Designing an antibody against a peptidase C-terminal domain

A tyrosine, set between a proline and a lysine in a loop rich in charged residues, marked the site studied here. The target was a peptidase C-terminal archaeal/bacterial domain-containing protein from Myxococcota, possibly a single domain of it, and the binder was an antibody Fv. All structures and binding effects were computed, not measured, and may be mistaken.

Target sequence: MAVTYTRSSGGGSSGGGRATSATFSGSLAAGTAASHGPLAVVPGTRFELGMTGSGDPDLYLRFGAAPTAALYDCRPYKDGAAETCSLTVPAGQTQAFIAVNGYTTSTYQLNASYTTP

Starting binder: VH: EVQLQESGPSLVKPSQTLSLTCSVTGDSVTLDEWSWIRKFPGNKLEYMGYIFPDGSTLYHPSLKSRISITRDTSKNQYYLQLNSVTTEDTATYYCARDKNSYWGQGTSVTVSS VL: DIVLTQSPATLSVTPGDSVSLSCRASQSVDDQLHWYQQKSHESPRLLIKYTSTLNSGIPSRFSGSGSGTDFTLSINSVETEDFGMYFCQQSRQALYTFGGGTKLEIK

This is the structural model for those sequences.
Amino acid sequence: MAVTYTRSSGGGSSGGGRATSATFSGSLAAGTAASHGPLAVVPGTRFELGMTGSGDPDLYLRFGAAPTAALYDCRPYKDGAAETCSLTVPAGQTQAFIAVNGYTTSTYQLNASYTTP
Amino acid sequence: EVQLQESGPSLVKPSQTLSLTCSVTGDSVTLDEWSWIRKFPGNKLEYMGYIFPDGSTLYHPSLKSRISITRDTSKNQYYLQLNSVTTEDTATYYCARDKNSYWGQGTSVTVSS
Amino acid sequence: DIVLTQSPATLSVTPGDSVSLSCRASQSVDDQLHWYQQKSHESPRLLIKYTSTLNSGIPSRFSGSGSGTDFTLSINSVETEDFGMYFCQQSRQALYTFGGGTKLEIK
């Protein structure tokens, strides 16, 4: 059952996963939100998420469940559209959930770099 | 350019309801998150709760049974209602926009017989 | 709740001294630690956001450093207008919390 992350996975261990990326984009009217993912992730590996765009979109990241206003693993909450999250996937978590709220009319692009099983 | 101003009574009797208004200019109360914060005698600051763009709220657990934060989008105001006050609710009350931390001037409220 | 512990509670200094104020968090807040000044009869004023970013209009004698659980506000050459209360505040986790404050007073 092995690791099956590379095309060379003859012997079957599955632990390490594969480096990958994902992109998302959207346009938001003021006061609206969008969700992205969940992305399949590997506990203990790094997760990098960047946002760019226009207006004032607000980025939320949570492992294991959709983020809420009170529950998130990363919410930079800075002015403007440029926001980043950089953190380690918690033990026992296999999914990353991303949300973007538009406090003003906004556009955004998300770039995630992470390890997937 | 965002400006917030608290208004309401400065003296409230125990067991009554404290009602405060925050008037906002330069931004909309339907955008961003808006909070009530209080400072007790002795300089302890406490977030009481927030109202979010979708109208939902989050309250301090110790206040949850007696606090309400609401808004009136047509007046661009949001409100604090704190029921069943005691002398321990004596504090200076601030309204604030959490993003970039804009604060009102504060209003002093004394709870006393 | 994330508890923020500030020390010292009171710091008595002469104008011109350089000082450091400490804030320790009960768990990591990443870089989401902010510093406020509050003078008598005024609302809190944001000095430093996200550990080390100077807020607009704040004099460069203020600086912030640290990460995770240990944070420092430094004032290089205290001026008479700097006396008052200083609070740290975390925004890593709602509800946001403040430290108990450090009073900076004239010696």
């Amino acid at each position: 059952m092995a690791v099956t992350y590379t095309r060379s996975s003859g012997g079957g261990s599955s632990g390490g996963g594969r480096a990958t990326s994902a992109t998302f984009s959207g346009s938001l009217a003021a006061g609206t939100a969008a969700s992205h993912g969940p992305l399949a992730v590997v506990p203990g590996t790094r997760f990098e998420l960047g946002m760019t765009g226009s207006g004032d979109p607000d980025l939320y990241l949570r492992f294991g469940a959709a983020p809420t206003a009170a529950l998130y693993d990363c919410r930079p909450y800075k002015d403007g559209a440029a926001e980043t999250c950089s953190l380690t996937v918690p033990a026992g978590q296999t999914q990353a959930f991303i949300a973007v709220n538009g406090y003003t009319t906004s556009t955004y692009q998300l770039n995630a770099s992470y390890t997937t099983p | 350019e965002v400006q917030l101003q608290e208004s309401g009574p400065s003296l409230v009797k125990p067991s009554q309801t404290l009602s405060l208004t925050c008037s906002v200019t330069g931004d909309s109360v339907t955008l961003d998150e808006w909070s009530w914060i209080r400072k007790f005698p002795g300089n302890k600051l406490e977030y009481m709760g927030y109202i979010f763009p979708d109208g939902s709220t989050l309250y301090h657990p110790s206040l949850k049974s007696r606090i309400s934060i609401t808004r009136d989008t047509s007046k661009n105001q949001y409100y604090l209602q704190l029921n069943s006050v005691t002398t321990e609710d004596t504090a200076t009350y601030y309204c604030a926009r959490d993003k970039n931390s804009y604060w009102g001037q504060g209003t002093s409220v004394t709870v006393s017989s | 709740d994330i508890v923020l512990t500030q020390s010292p509670a009171t710091l008595s200094v002469t104008p011109g001294d350089s000082v450091s104020l400490s804030c320790r968090a009960s768990q990591s807040v990443d870089d989401q630690l902010h510093w406020y000044q509050q003078k008598s009869h005024e609302s809190p004023r944001l000095l430093i956001k996200y550990t080390s970013t100077l807020n607009s209009g704040i004099p460069s004698r203020f600086s912030g450093s640290g990460s995770g659980t240990d944070f420092t506000l430094s004032i290089n050459s205290v001026e008479t207008e700097d006396f008052g209360m200083y609070f740290c505040q975390q925004s890593r986790q709602a509800l946001y919390t403040f430290g108990g404050g450090t009073k900076l007073e004239i010696k």

Binder residues carry H: for the heavy chain or L: for the light, numbered sequentially along each chain; target residues have no prefix. Each mutant was built on and compared with the reference, the best design up to that point.

1. With L:R92Y, predicted association with the target deteriorated. In CDR-L3, L:Arg92 had rested against Asp73 and hydrogen-bonded to its backbone, whereas tyrosine only grazed Tyr72. H:Lys99 also lost a bond to the Lys78 backbone. Gains elsewhere, including a salt bridge from L:Asp31 to Lys78, apparently did not compensate.

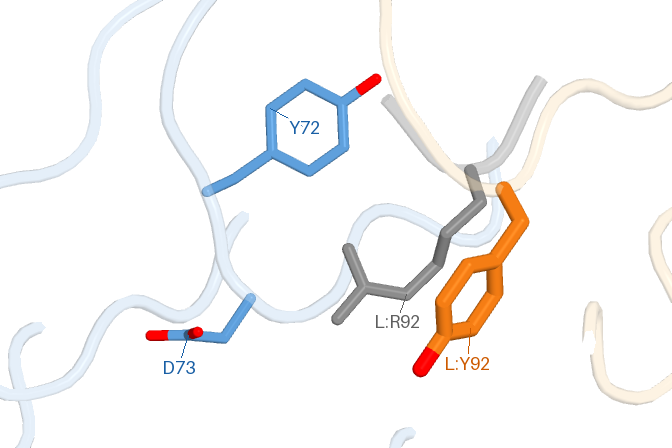
L:R92Y beside Tyr72 and Asp73, with the old side chain gray, the new one orange and target residues blue. Only one of the repeated predictions is pictured each time, with dashes for its possible hydrogen bonds; the text follows the consensus of the predictions, so the two can differ.

2. H:L31N appeared detrimental to predicted binding. The CDR-H1 leucine had packed against Ala30, while asparagine merely brushed Tyr103, and the hydrogen bond from L:Tyr96 to Arg75 disappeared. A polar amide was probably a poor substitute beside alanine's methyl group.

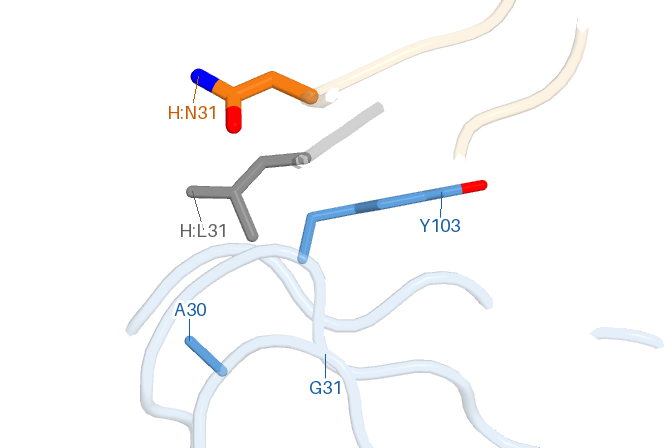
H:L31N with Ala30, Gly31 and Tyr103.

3. Mutant H:D98W had increased computed affinity and became the reference. In CDR-H3, aspartate had scarcely reached Tyr77, but tryptophan packed against it, plausibly because a broad aromatic face suits a tyrosine ring. H:Asp32 also gained packing and a hydrogen bond with Tyr77, and H:Asp27 bonded to Tyr103.

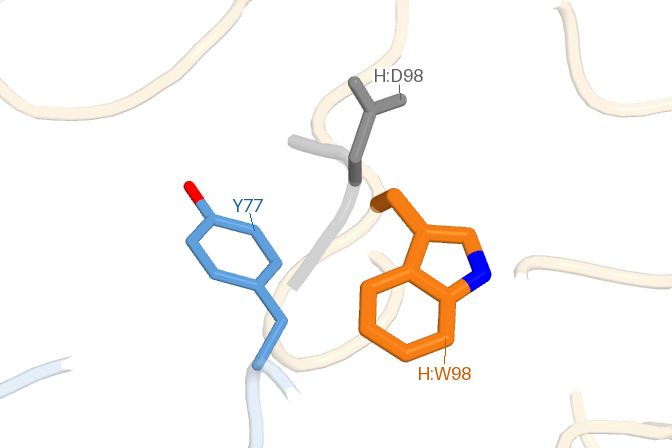
H:D98W beside Tyr77.

4. According to the prediction, H:N100K bound no differently from the reference, which was retained. Asparagine and lysine at this CDR-H3 position both made only marginal contact with Asp79. Opposite charges were available, but no salt bridge formed.

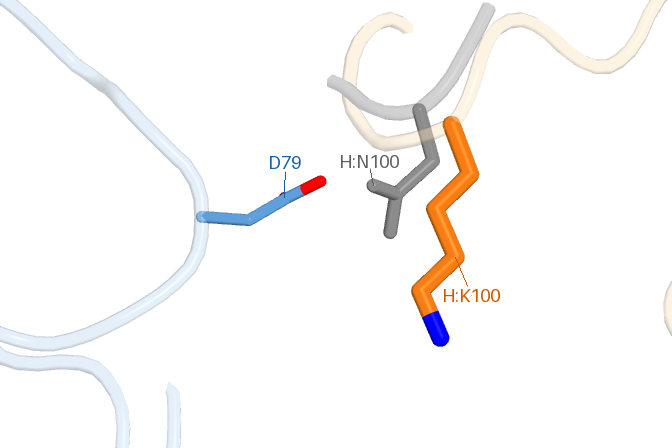
H:N100K beside Asp79.

5. With L:Y50W/L:Y96S, modelled association weakened. In CDR-L2, L:Tyr50 had hydrogen-bonded to the backbone of Pro76 and Tyr77; tryptophan lay against these and Lys78 without either bond. Serine in CDR-L3 gave up the bond that L:Tyr96 had made to Arg75, and L:Gln32 lost its bond to the Arg75 backbone. Lost polar contacts were a likely cause, though neither edit could be blamed separately.

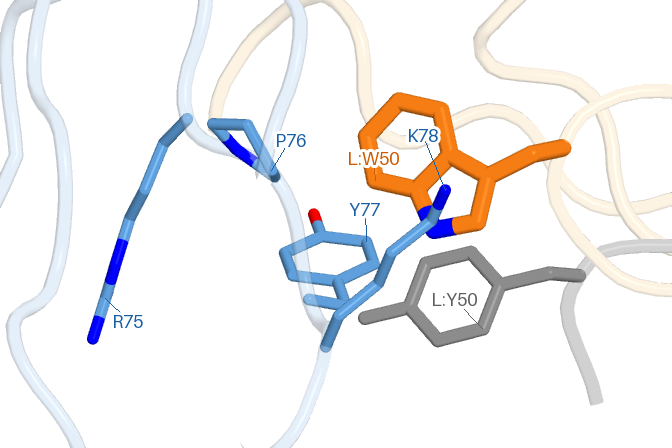
L:Y50W with Arg75, Pro76, Tyr77 and Lys78.

6. L:Q32Y was predicted to harm binding. The CDR-L1 glutamine had hydrogen-bonded to the Arg75 backbone, and tyrosine replaced that bond with packing on Arg75 and Pro76. Some CDR-H1 packing was lost too. The position seemed to need a well-placed polar group more than extra surface.

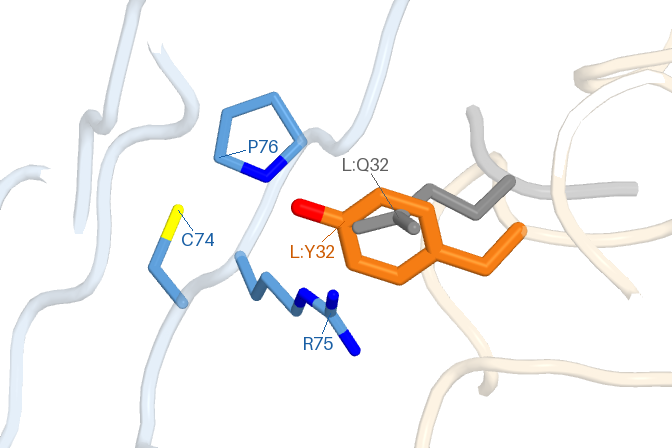
L:Q32Y with Cys74, Arg75 and Pro76.

7. For mutant H:L58M/L:R92I, computed affinity fell below the reference. Methionine in CDR-H2 packed on Ala70, which leucine had only skimmed. Isoleucine, however, found no stable contact in place of arginine's bond to the Asp73 backbone, and L:Gln32 again let go of Arg75. The loss at L:92 echoed mutant 1, but the methionine's own effect remained unknown.

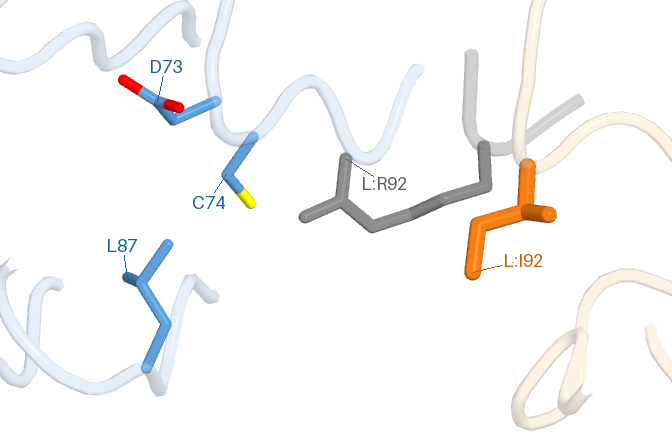
L:R92I with Asp73, Cys74 and Leu87.

8. The prediction had H:N100K/L:Q93R binding better than the reference, and both edits were carried forward. Position H:100 still only brushed Asp79, and arginine in CDR-L3, like glutamine before it, only brushed Tyr72. Because H:N100K alone had been neutral, L:Q93R was the likelier source of the gain, although the contacts did not explain it.

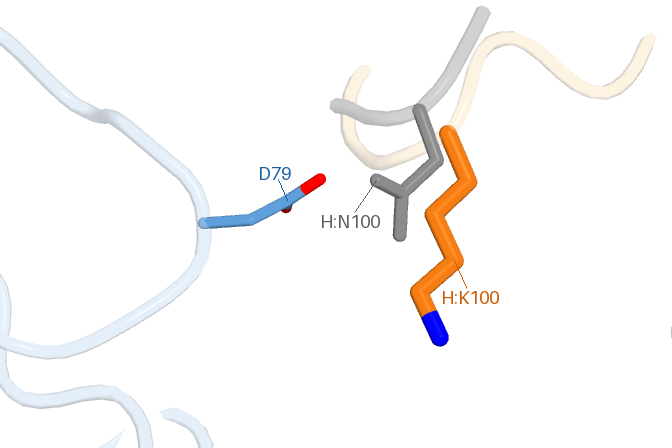
H:N100K next to Asp79.

9. With L:R93S, association was predicted to deteriorate. Serine touched Tyr72 only lightly, as arginine had, so the contacts again offered no explanation. Arginine had now been favored over both glutamine and serine, perhaps for its reach or for its positive charge near a loop containing Asp73.

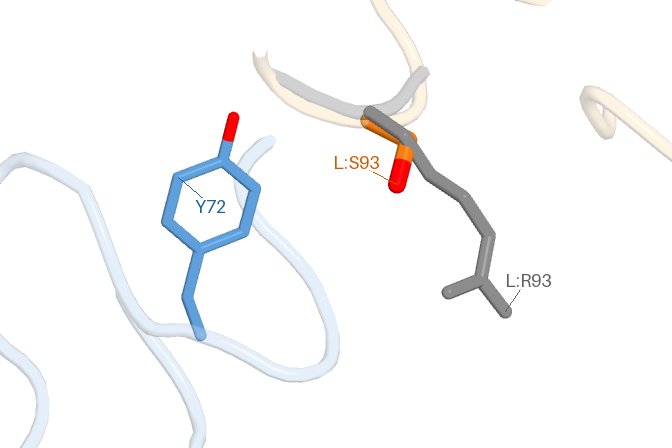
L:R93S beside Tyr72.

10. H:D32N appeared beneficial to modelled binding and was adopted. The CDR-H1 aspartate had hydrogen-bonded to Tyr77 and packed on Tyr103, while asparagine hardly met either. H:Lys99 also lost its packing on Tyr103, and L:Tyr96 its bond to Arg75. In the starting design, however, H:Asp32 had lain close to the like-charged Asp56. A neutral amide may have relieved a repulsion that cost more than these contacts were worth.

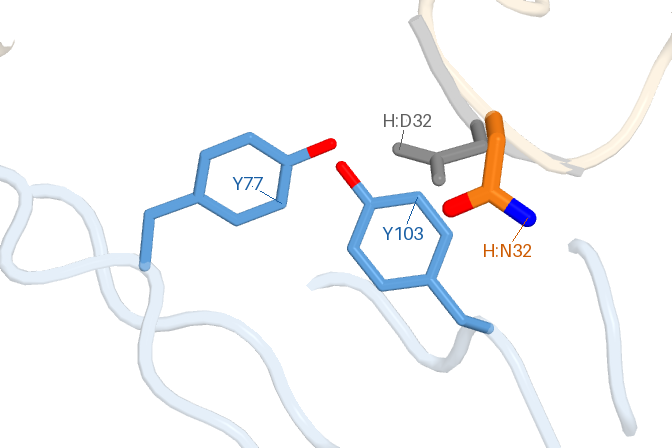
H:D32N with Tyr77 and Tyr103.

11. Mutant H:K100G matched the reference in computed affinity, and lysine stayed. By now H:Lys100 packed against Asp79, whereas glycine made no lasting contact. Together with mutant 4, this suggested that the side chain here contributed little.

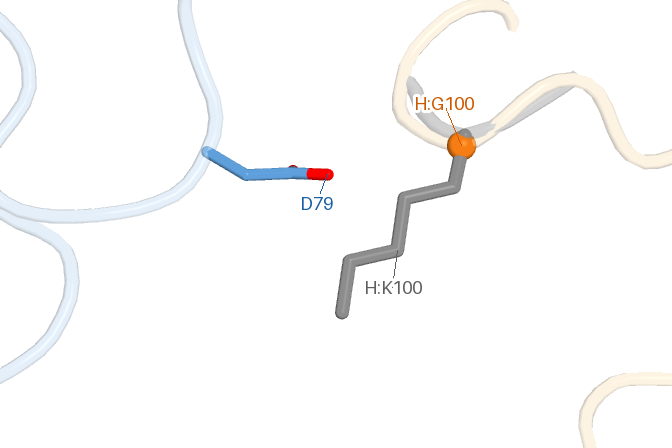
H:K100G beside Asp79.

12. According to the prediction, H:F52I bound worse than the reference. The CDR-H2 phenylalanine had covered both Ala69 and Ala70, but isoleucine reached only Ala69. A flat ring presumably spanned the two methyl groups better than a shorter, branched chain.

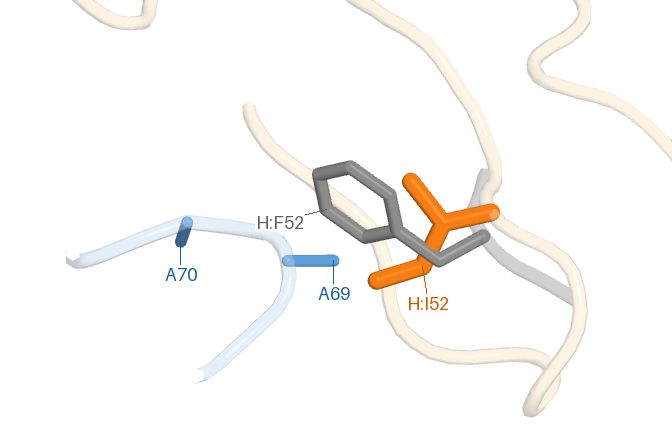
H:F52I with Ala69 and Ala70.

13. With H:K99L/L:Y50R, predicted association deteriorated sharply. H:Lys99 in CDR-H3 had formed a salt bridge with Asp56 and packed on Tyr77, while L:Tyr50 had held the loop backbone and packed on Lys78. The mutant could not be placed reliably on the target, so its contacts were unknown. Leucine cannot form a salt bridge, and arginine might have been repelled by Lys78; either or both could have been responsible.

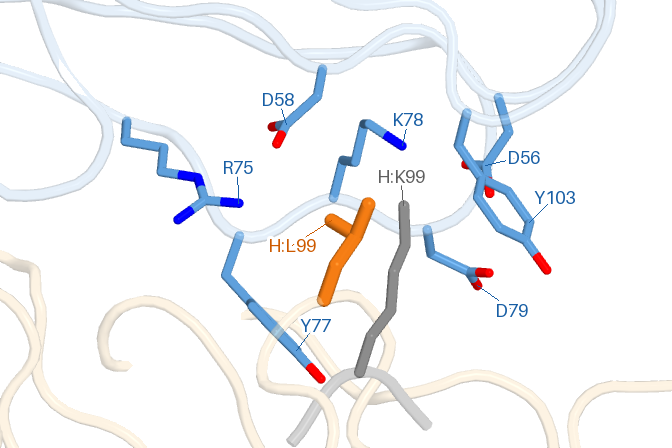
H:K99L with Asp56, Asp58, Arg75, Tyr77, Lys78, Asp79 and Tyr103.

14. H:F52L appeared unfavorable for predicted binding. Like isoleucine, leucine kept Ala69 and lost Ala70. The design fell behind even though L:Ala94 picked up Ala70, H:Leu31 packed on Ala30 and L:Tyr96 regained Arg75. Hydrophobic character alone seemed insufficient at H:52.

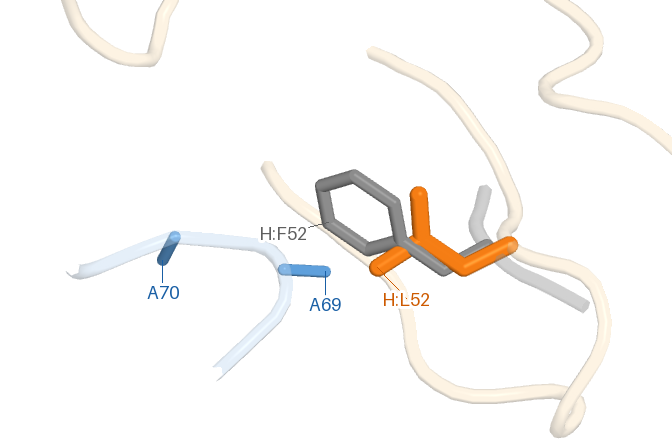
H:F52L with Ala69 and Ala70.

15. Mutant L:Y50W/L:R92F had lower computed affinity than the reference. Tryptophan kept the bond to the Pro76 backbone and the packing on Lys78, but met Tyr77 through packing alone. Phenylalanine skimmed Tyr72 and Asp73 without arginine's backbone bond. L:Tyr96 recovered its bond to Arg75, yet each edit had removed a backbone hydrogen bond, and their shares of the decline could not be separated.

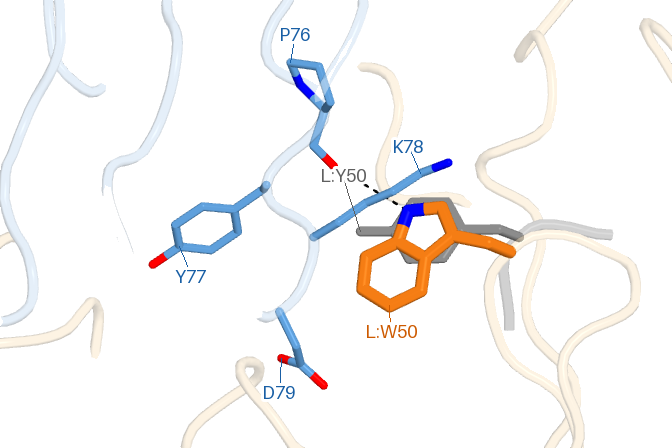
L:Y50W with Pro76, Tyr77, Lys78 and Asp79.

16. The prediction had L:Q32E binding far worse than the reference. Glutamate lost glutamine's bond to the Arg75 backbone and hardly contacted that residue, although L:Tyr96 bonded to it again. An amide can donate a hydrogen bond to a backbone carbonyl and a carboxylate cannot, which may explain why so similar a shape fared so poorly. The nearby positive charge yielded no salt bridge.

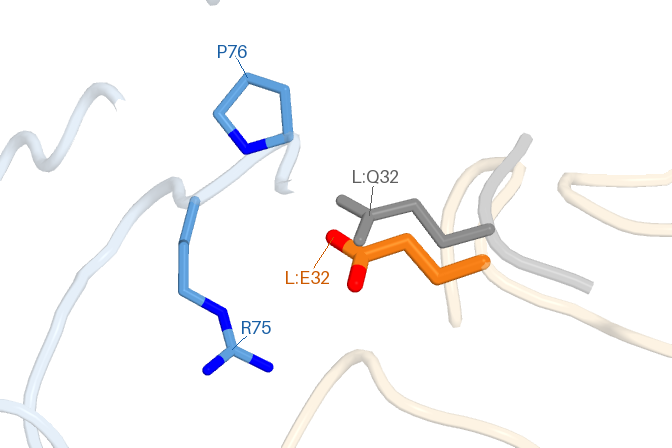
L:Q32E with Arg75 and Pro76.

17. With H:W98L, modelled association weakened greatly. Leucine still packed on Tyr77, as tryptophan had, so no lost partner accounted for the drop. Tryptophan's advantage over both aspartate and leucine probably lay in the size and flatness of its ring system.

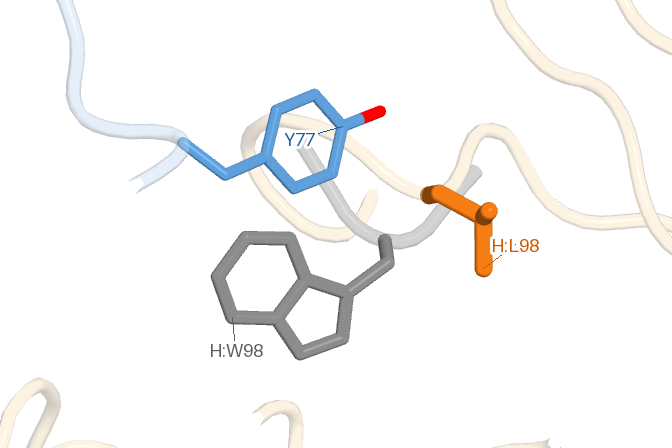
H:W98L beside Tyr77.

The best design overall was mutant 10, which carried H:D32N/H:D98W/H:N100K/L:Q93R. It was predicted to bind far better than the starting antibody, with a confidently modelled interface. In that model, L:Arg93 hydrogen-bonded to the Tyr72 backbone, a contact not evident in the earlier comparisons.

Final binder: VH: EVQLQESGPSLVKPSQTLSLTCSVTGDSVTLNEWSWIRKFPGNKLEYMGYIFPDGSTLYHPSLKSRISITRDTSKNQYYLQLNSVTTEDTATYYCARWKKSYWGQGTSVTVSS VL: DIVLTQSPATLSVTPGDSVSLSCRASQSVDDQLHWYQQKSHESPRLLIKYTSTLNSGIPSRFSGSGSGTDFTLSINSVETEDFGMYFCQQSRRALYTFGGGTKLEIK

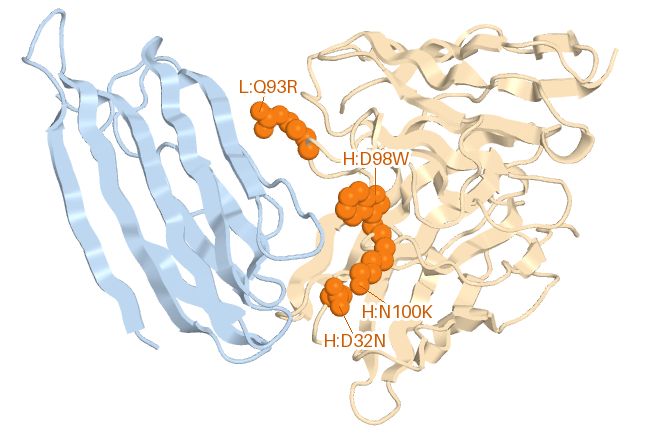
The whole final complex, with the target pale blue, the binder pale orange and side chains that differ from the start as orange spheres.

The predictions favored a binder that gripped the loop from Tyr72 to Lys78 with aromatic packing and backbone hydrogen bonds. Tyr77 was best met by tryptophan at H:98, and Ala69 and Ala70 by phenylalanine at H:52. The loop backbone was held by L:Gln32 at Arg75, L:Arg92 at Asp73 and L:Tyr50 at Pro76 and Tyr77, though that tyrosine was only ever changed alongside another residue. Salt bridges joined H:Lys99 to Asp56, H:Glu33 to Arg75 and L:Asp31 to Lys78, but none was tested in isolation. Arginine was preferred at L:93, neutral asparagine over aspartate at H:32, and leucine over asparagine at H:31, while H:100 was tolerant.

The changes to avoid, by these predictions, were aliphatic replacements for the rings at H:52 and H:98, negative charge at L:32 or H:32, and bulk in exchange for a backbone hydrogen bond.